Biochemist: The target is an invasion-associated locus B family protein from Paracoccaceae, possibly just one domain of it.

Target sequence: MFQTLKPYAVAALVLSAGASYAQDTSAPEVNMGSTEGPAVGQVYQAETIGDWDLRCLKTEGGDDPCQMYQLLTDETGQAVAEVNLFPMPEEHPAAAAATVMVPLMTLLAEGISITVDDGQTRRYPIEFCGPEGCISRMGFTDEDLAAFKAGSVAKVRIVQAEVSEGAEVMLDMSLSGFTRSFEQADPPTE

Starting minibinder: MKLEEFEELFKKFLEEVEEIEEEGEEESEEERAQRRLNKHFFLSWYGLYFWMDDGDDEEFLKLLAL

Predicted structure:
């Protein structure tokens, strides 16, 4: 009146024939994120390189053209001016271009002056004003572009309108990451 | 990007902005921020007519005003 059962353990060797897949692993693309990313026709911020933001237009083909962007602040950290900068097509006389928006109440007759480091000062007219500010459309020579690529900071000077005298405002446009950002920016069209 | 594709996207955007302004549609803060991003991008590119000088300045000025 006692039953003893010992189970035998049989070790089975399992040989699996592995099918080798050549796995091409791409690095994950860093983008705006979800399945609800930017729609075709929406502008999005793709990347920051140094002090320059890349802003790109979403297209169906996935060849999204980009502009360089920088917000210029005064000494107190207040936003004053916006820079959108991009290359021009090879057939164009300008090597690069920018649209600079300055605030309302900027003295138009003084324009906008740009000086890279200790270099030459270039002056640009202020052309149009809308509800959000005034625009200067700037064309840059190969010499100007070379100065931006080699420089550390561009001083952007405007004059604010005052009752008795204008007030000079000096803005720093950082050139940190300019060359890399410019290589990734696109001309308006092919 | 081809000029035709850019012009199509720009005109579609301009029509959307005009509808918002004409109908007085409410926008969330995110929608307004998105519209501002698009506006500044298009103003920047379309506003430079050195190469696209045959473009219609009327549409640029309209967008600037909105």
């Amino acid at each position: 009146m006692f039953q003893t059962l010992k189970p035998y353990a049989v070790a089975a060797l399992v040989l699996s024939a592995g099918a080798s897949y050549a796995q091409d692993t791409s690095a994950p693309e860093v983008n705006m994120g979800s399945t609800e990313g930017p729609a075709v026709g929406q502008v999005y911020q793709a990347e920051t390189i140094g002090d320059w933001d890349l802003r790109c237009l979403k297209t169906e083909g996935g060849d999204d053209p980009c502009q360089m962007y920088q917000l210029l602040t005064d000494e107190t950290g207040q936003a004053v001016a916006e820079v959108n900068l991009f290359p021009m097509p090879e057939e164009h006389p300008a090597a690069a271009a920018a649209t600079v928006m300055v605030p309302l109440m900027t003295l138009l007759a003084e324009g906008i002056s740009i000086t890279v480091d200790d270099g030459q000062t270039r002056r640009y007219p202020i052309e149009f004003c809308g509800p959000e500010g005034c625009i200067s459309r700037m064309g840059f020579t190969d010499e100007d572009l070379a100065a931006f690529k080699a420089g550390s900071v561009a001083k952007v000077r405007i004059v604010q309108a005052e009752v008795s005298e204008g007030a000079e405002v000096m803005l720093d446009m950082s050139l940190s990451g300019f060359t890399r950002s410019f290589e990734q920016a696109d001309p308006p069209t092919e | 990007m081809k000029l035709e594709e850019f012009e199509e996207l720009f005109k579609k955007f301009l029509e959307e902005v005009e509808e918002i302004e004409e109908e007085g549609e409410e926008e969330s803060e995110e929608e307004r921020a998105q519209r501002r991003l698009n506006k500044h991008f298009f103003l920047s590119w379309y506003g430079l007519y050195f190469w696209m000088d045959d473009g219609d300045d009327e549409e640029f000025l309209k967008l600037l005003a909105l």

Structural biologist: Every structure and outcome here comes from computer prediction, with nothing measured in a lab.

Biochemist: What does K39→F/L43→T/G47→D do in the binder's second helix?

Structural biologist: It is predicted to weaken binding. F39 cannot keep lysine's salt bridge to the target's E132, and T43 gives up leucine's faint contact with T99 and I135. D47 forms a salt bridge with the target's R137, replacing glycine's backbone hydrogen bond. However, the binder shifts and its H40 loses a hydrogen bond to E82, so the new charge pair may not offset the disruption.

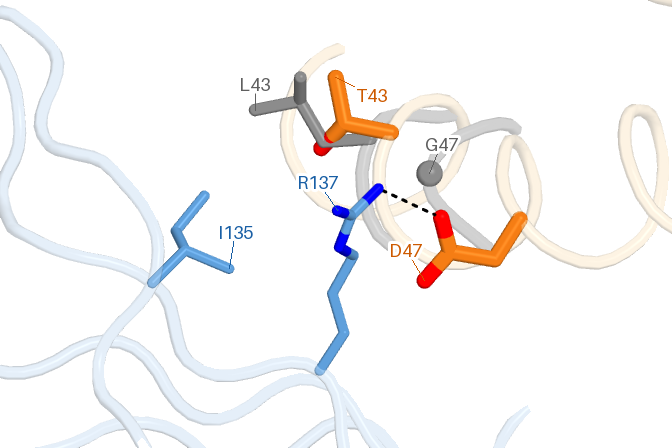
G47→D and L43→T near the target's I135 and R137, with old side chains gray, new ones orange and target residues blue. Here and below, any dashes link polar atoms that lie close in one sampled model; the description keeps to bonds found in a majority of the models.

Biochemist: And M1→I/E5→Q/W45→Y, spanning the N-terminus and the first two helices?

Structural biologist: Predicted binding is about the same. The smaller Y45 keeps tryptophan's contacts with the target's Q67, F86 and P188, loses P65, D186 and P187, and hydrogen-bonds to the C66 backbone. Q5 lets go of the target's T59, while I1 picks it up and adds backbone hydrogen bonds to D63 and T189. The gains and losses may cancel.

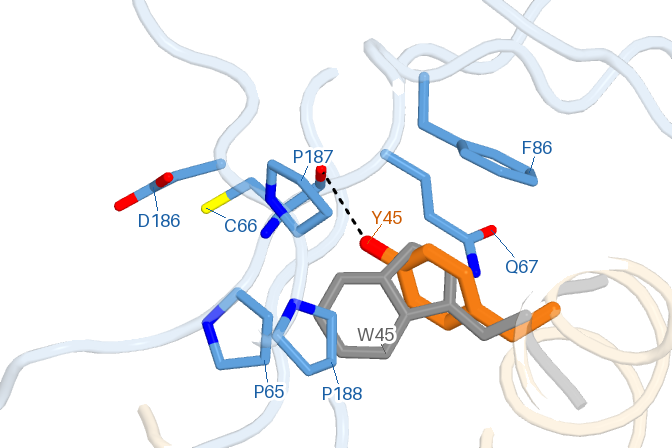
W45→Y among the target's P65, Q67, F86 and P188.

Biochemist: What about F50→M/L64→A, in the second and third helices?

Structural biologist: There is no clear change in predicted binding. F50 has no steady contact, and methionine only grazes the target's R137. L64 lies against the target's F128, C129, G130 and I135, whereas alanine reaches only F128. That broader coverage seems dispensable here.

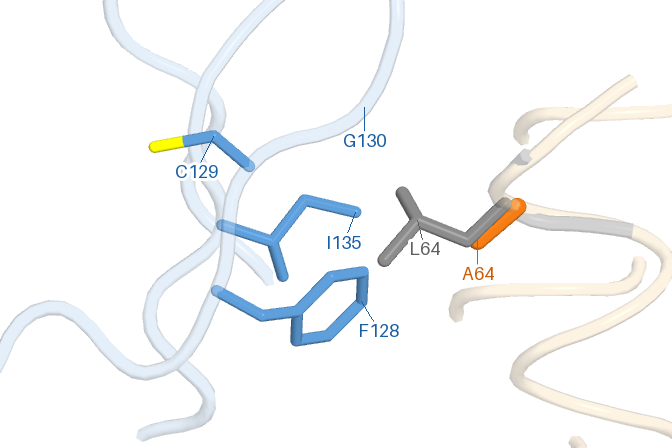
L64→A beside the target's F128, C129, G130 and I135.

Biochemist: How does L9→Y/L48→A fare?

Structural biologist: This candidate is predicted to strengthen binding and becomes the current lead. In the first helix, L9 touches only the target's L57. Tyrosine also reaches V40, G41 and T59 and hydrogen-bonds to the E60 backbone, which suits a broad ring with a polar tip. In the second helix, A48 keeps the target's F86 but loses A97. Y9 looks the likelier contributor, though the two change together.

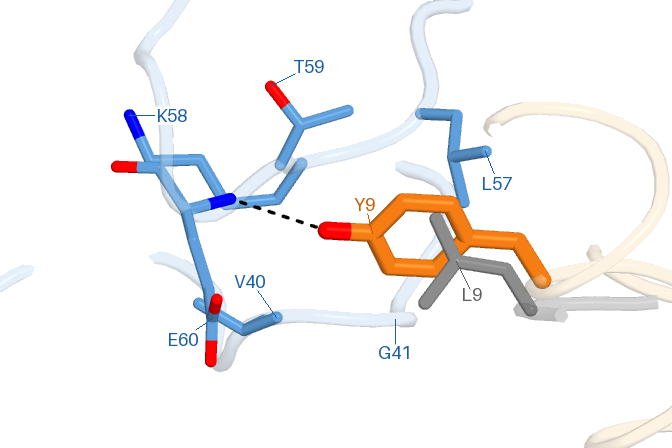
L9→Y near the target's V40, G41, L57, T59 and E60.

Biochemist: Building on that, what does K2→R/D57→F do?

Structural biologist: It leaves predicted binding essentially unchanged. Near the N-terminus, K2 only brushes the target's tail, while R2 rests against E190 and makes a backbone hydrogen bond to T189. In the third helix, F57 trades aspartate's salt bridge with the target's R137 for packing on F128. The current lead stays.

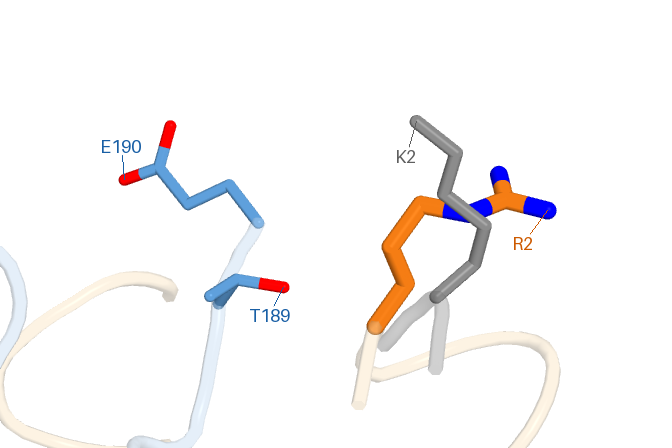
K2→R beside the target's T189 and E190.

Biochemist: And K2→Q/S44→M/W45→V?

Structural biologist: Here binding is predicted to weaken. Q2 is as loosely engaged as lysine. In the second helix, M44 still touches the target's N84 and T99 but lacks serine's hydrogen bond to Q67. V45 retains only F86 from tryptophan's patch of Q67, F86, P187 and P188. Since the tyrosine candidate holds level, I suspect this patch needs a broad ring, though M44 may share the blame.

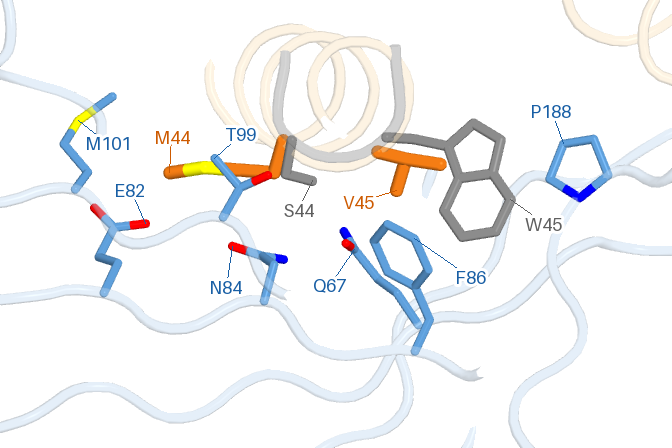
S44→M and W45→V near the target's Q67, N84, F86, T99 and P188, with the old binder laid onto the new pose.

Biochemist: What comes of L3→M/Q34→K/K39→R?

Structural biologist: The combination is predicted to weaken binding. At the start of the first helix, M3 loses leucine's backbone pairing with the target's T189, and the binder's M1 loses its own. In the second helix, K34 stays by the target's Q42 but drops glutamine's hydrogen bond to the V43 backbone. R39 preserves the E132 salt bridge, so the lost backbone bonds are a more plausible cause.

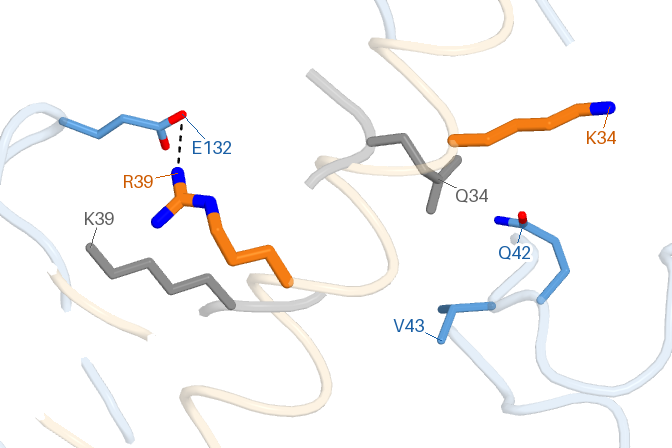
Q34→K and K39→R with the target's Q42, V43 and E132.

Biochemist: What about A48→L/M52→Q, both in the second helix?

Structural biologist: Predicted binding holds steady. Restoring leucine recovers the target's A97 alongside F86, and Q52 loses only methionine's faint touch on H92. Position 48 apparently accepts either size, which supports Y9 as the source of the earlier gain without proving it.

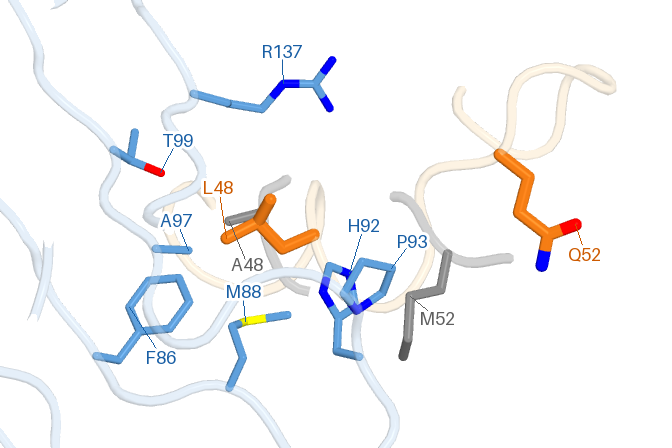
A48→L and M52→Q near the target's F86, H92 and A97.

Biochemist: In the same helix, how does F41→W/W51→M do?

Structural biologist: It is predicted to strengthen binding, making it the current lead. F41 lies across the target's V43, R55, C56, L57 and Q67. Tryptophan keeps all that, extends to P65 and hydrogen-bonds to the R55 backbone, presumably through the ring NH that phenylalanine lacks. Where W51 rests on the target's R137, M138 and G139, M51 touches A97 and M138 and makes a backbone hydrogen bond to H92. W41 offers the clearer explanation, but its effect is not isolated.

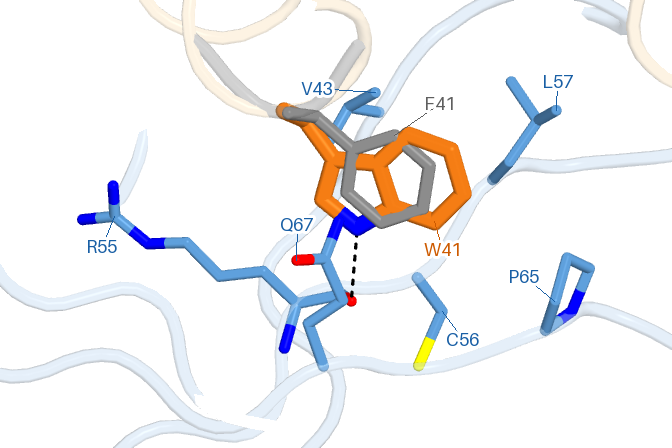
F41→W against the target's V43, R55, C56, L57, P65 and Q67.

Biochemist: From there, what does E30→Q/M51→P do along that helix?

Structural biologist: It makes little difference to predicted binding. Neither residue at position 30 has a steady target contact. P51 gives up methionine's contacts with the target's H92, A97 and M138 and merely skims R137. Proline often disturbs helices, so this tolerance suggests M51 contributes little.

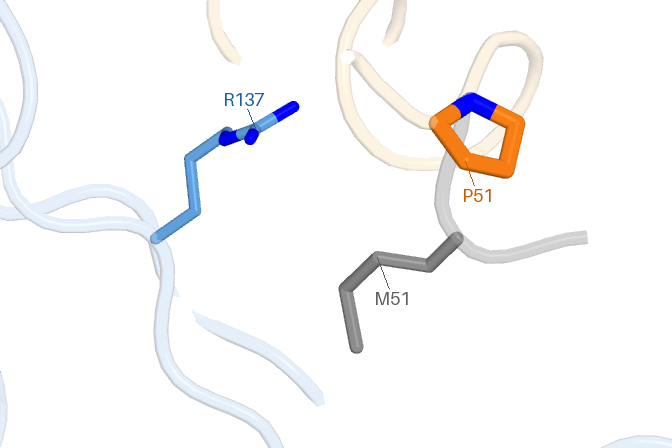
M51→P near the target's R137, with the old binder laid onto the new pose.

Biochemist: And M52→Q/L64→F?

Structural biologist: That pair is predicted to weaken binding. In the current lead, M52 sits against the target's M88, P89, H92, P188 and E190. Glutamine keeps the first three and hydrogen-bonds to the P188 backbone. F64 touches the same target residues as leucine, so the contacts offer no clear explanation. A polar side chain may suit the now engaged position 52 poorly, or the ring may fit awkwardly.

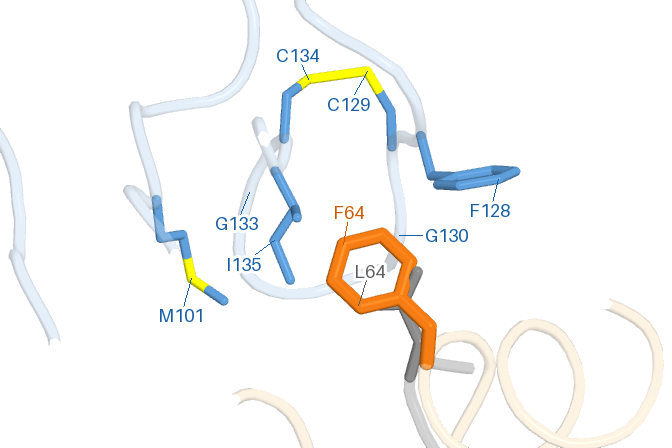
L64→F beside the target's F128, C129, G130 and I135.

Biochemist: What happens with E30→T/D57→W?

Structural biologist: Binding is predicted to weaken. Position 30 remains off the interface. W57 exchanges the salt bridge to the target's R137 for contact with F128, but the phenylalanine candidate makes that trade and holds level. This time the binder's L61 also loses F128 and L64 loses I135, so the bulkier ring may unsettle the third helix.

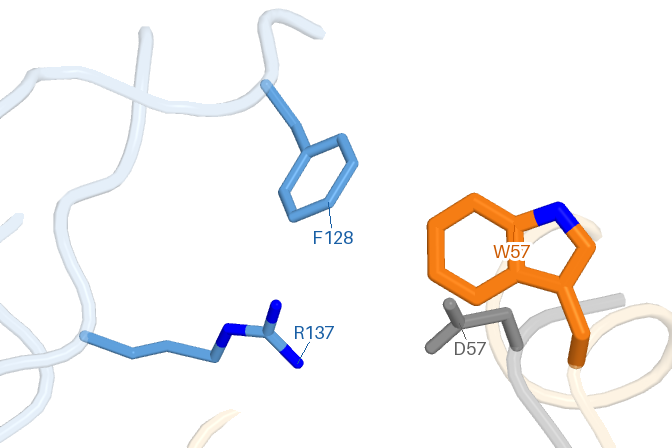
D57→W with the target's F128 and R137.

Biochemist: How about N38→H/K39→H, neighbors in the second helix?

Structural biologist: The two histidines are predicted to weaken binding. H38 keeps asparagine's hydrogen bond to the target's V43 backbone but loses the one to Q42. H39, shorter than lysine and mostly uncharged, scarcely reaches the target's E132, and that salt bridge disappears. Either loss could matter.

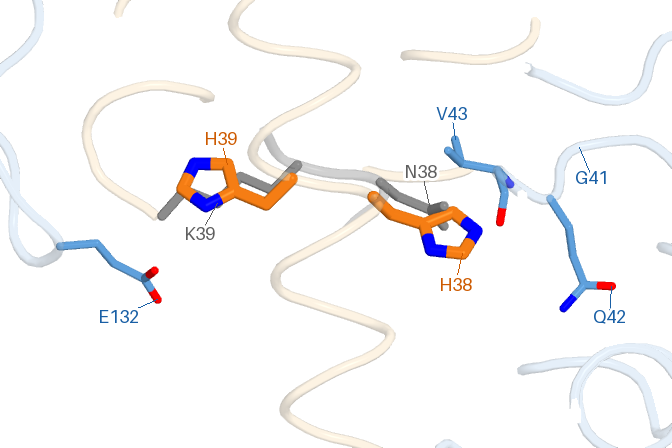
N38→H and K39→H near the target's Q42, V43 and E132.

Biochemist: What does L3→K/L37→I/M51→Q give?

Structural biologist: This one is predicted to strengthen binding and takes over as the current lead. K3 keeps the backbone pairing with the target's T189, and I37, in the second helix, covers V43 and R55 as leucine does. Q51 leaves methionine's partners to hydrogen-bond with the target's R137, a natural match for an amide. The binder's M1 also gains a backbone bond to P187. No single substitution can be credited.

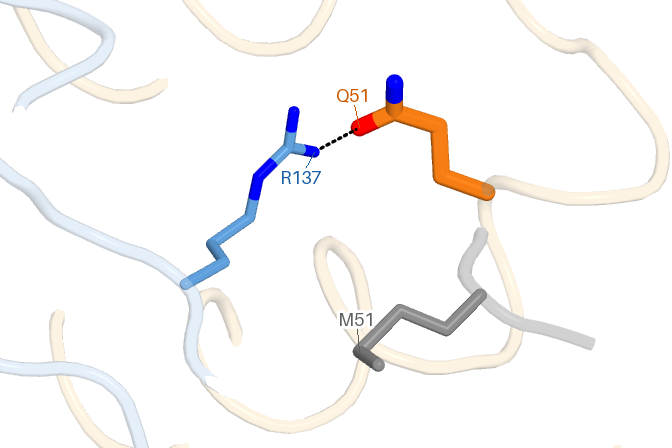
M51→Q beside the target's R137, with the old binder laid onto the new pose.

Biochemist: And E16→F/L61→V, in the first and third helices?

Structural biologist: Predicted binding stays level. E16 only grazes the target's Q42, and F16 finds no steady partner. V61 touches the target's F128 just as leucine does. The binder's Q51 loses its bond to R137 at no evident cost, which cautions against treating that bond as essential.

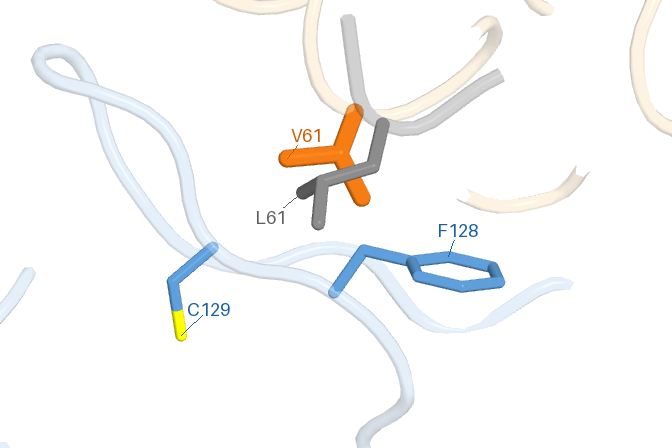
L61→V near the target's F128 and C129.

Biochemist: Which design comes out best overall?

Structural biologist: The one carrying L3→K/L9→Y/L37→I/F41→W/L48→A/W51→Q. Together these are predicted to strengthen binding greatly over the start, and the interface is modelled with confidence.

Final minibinder: MKKEEFEEYFKKFLEEVEEIEEEGEEESEEERAQRRINKHWFLSWYGAYFQMDDGDDEEFLKLLAL

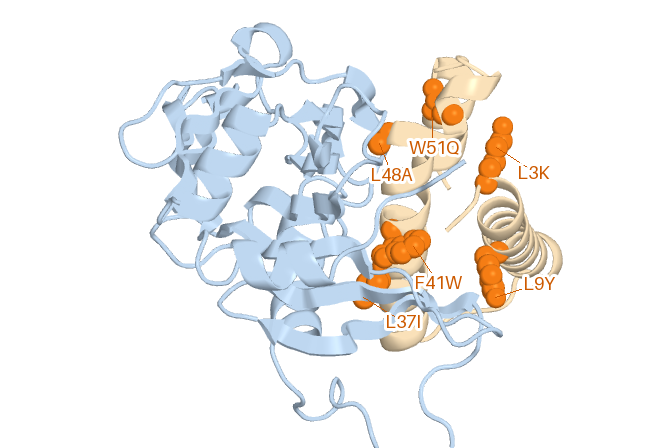
The whole final complex, with the target pale blue, the binder pale orange and side chains that differ from the start as orange spheres.

Biochemist: So what does this target want from a binder?

Structural biologist: The predictions favor broad aromatic side chains at three binder positions. Y9 covers the target's L57 and T59, and W41 spans V43, R55, L57 and P65, each also hydrogen-bonding to the target's backbone. Tryptophan, or possibly tyrosine, at 45 covers Q67, F86 and P188.

Around them, the predictions favor keeping the binder's polar contacts: Q34 and N38 to the target's V43 backbone, R36, K39 and H40 to E132, a small S44 by T99, and the N-terminal backbone paired with T189. Modest hydrophobic side chains suit binder positions 37, 61 and 64, while 48 and 51 seem permissive.

The changes to avoid are a small residue at 45, more bulk at 44 or 64, tryptophan at 57, and replacing N38 or K39. Each appears in candidates predicted to weaken binding, although always alongside other substitutions.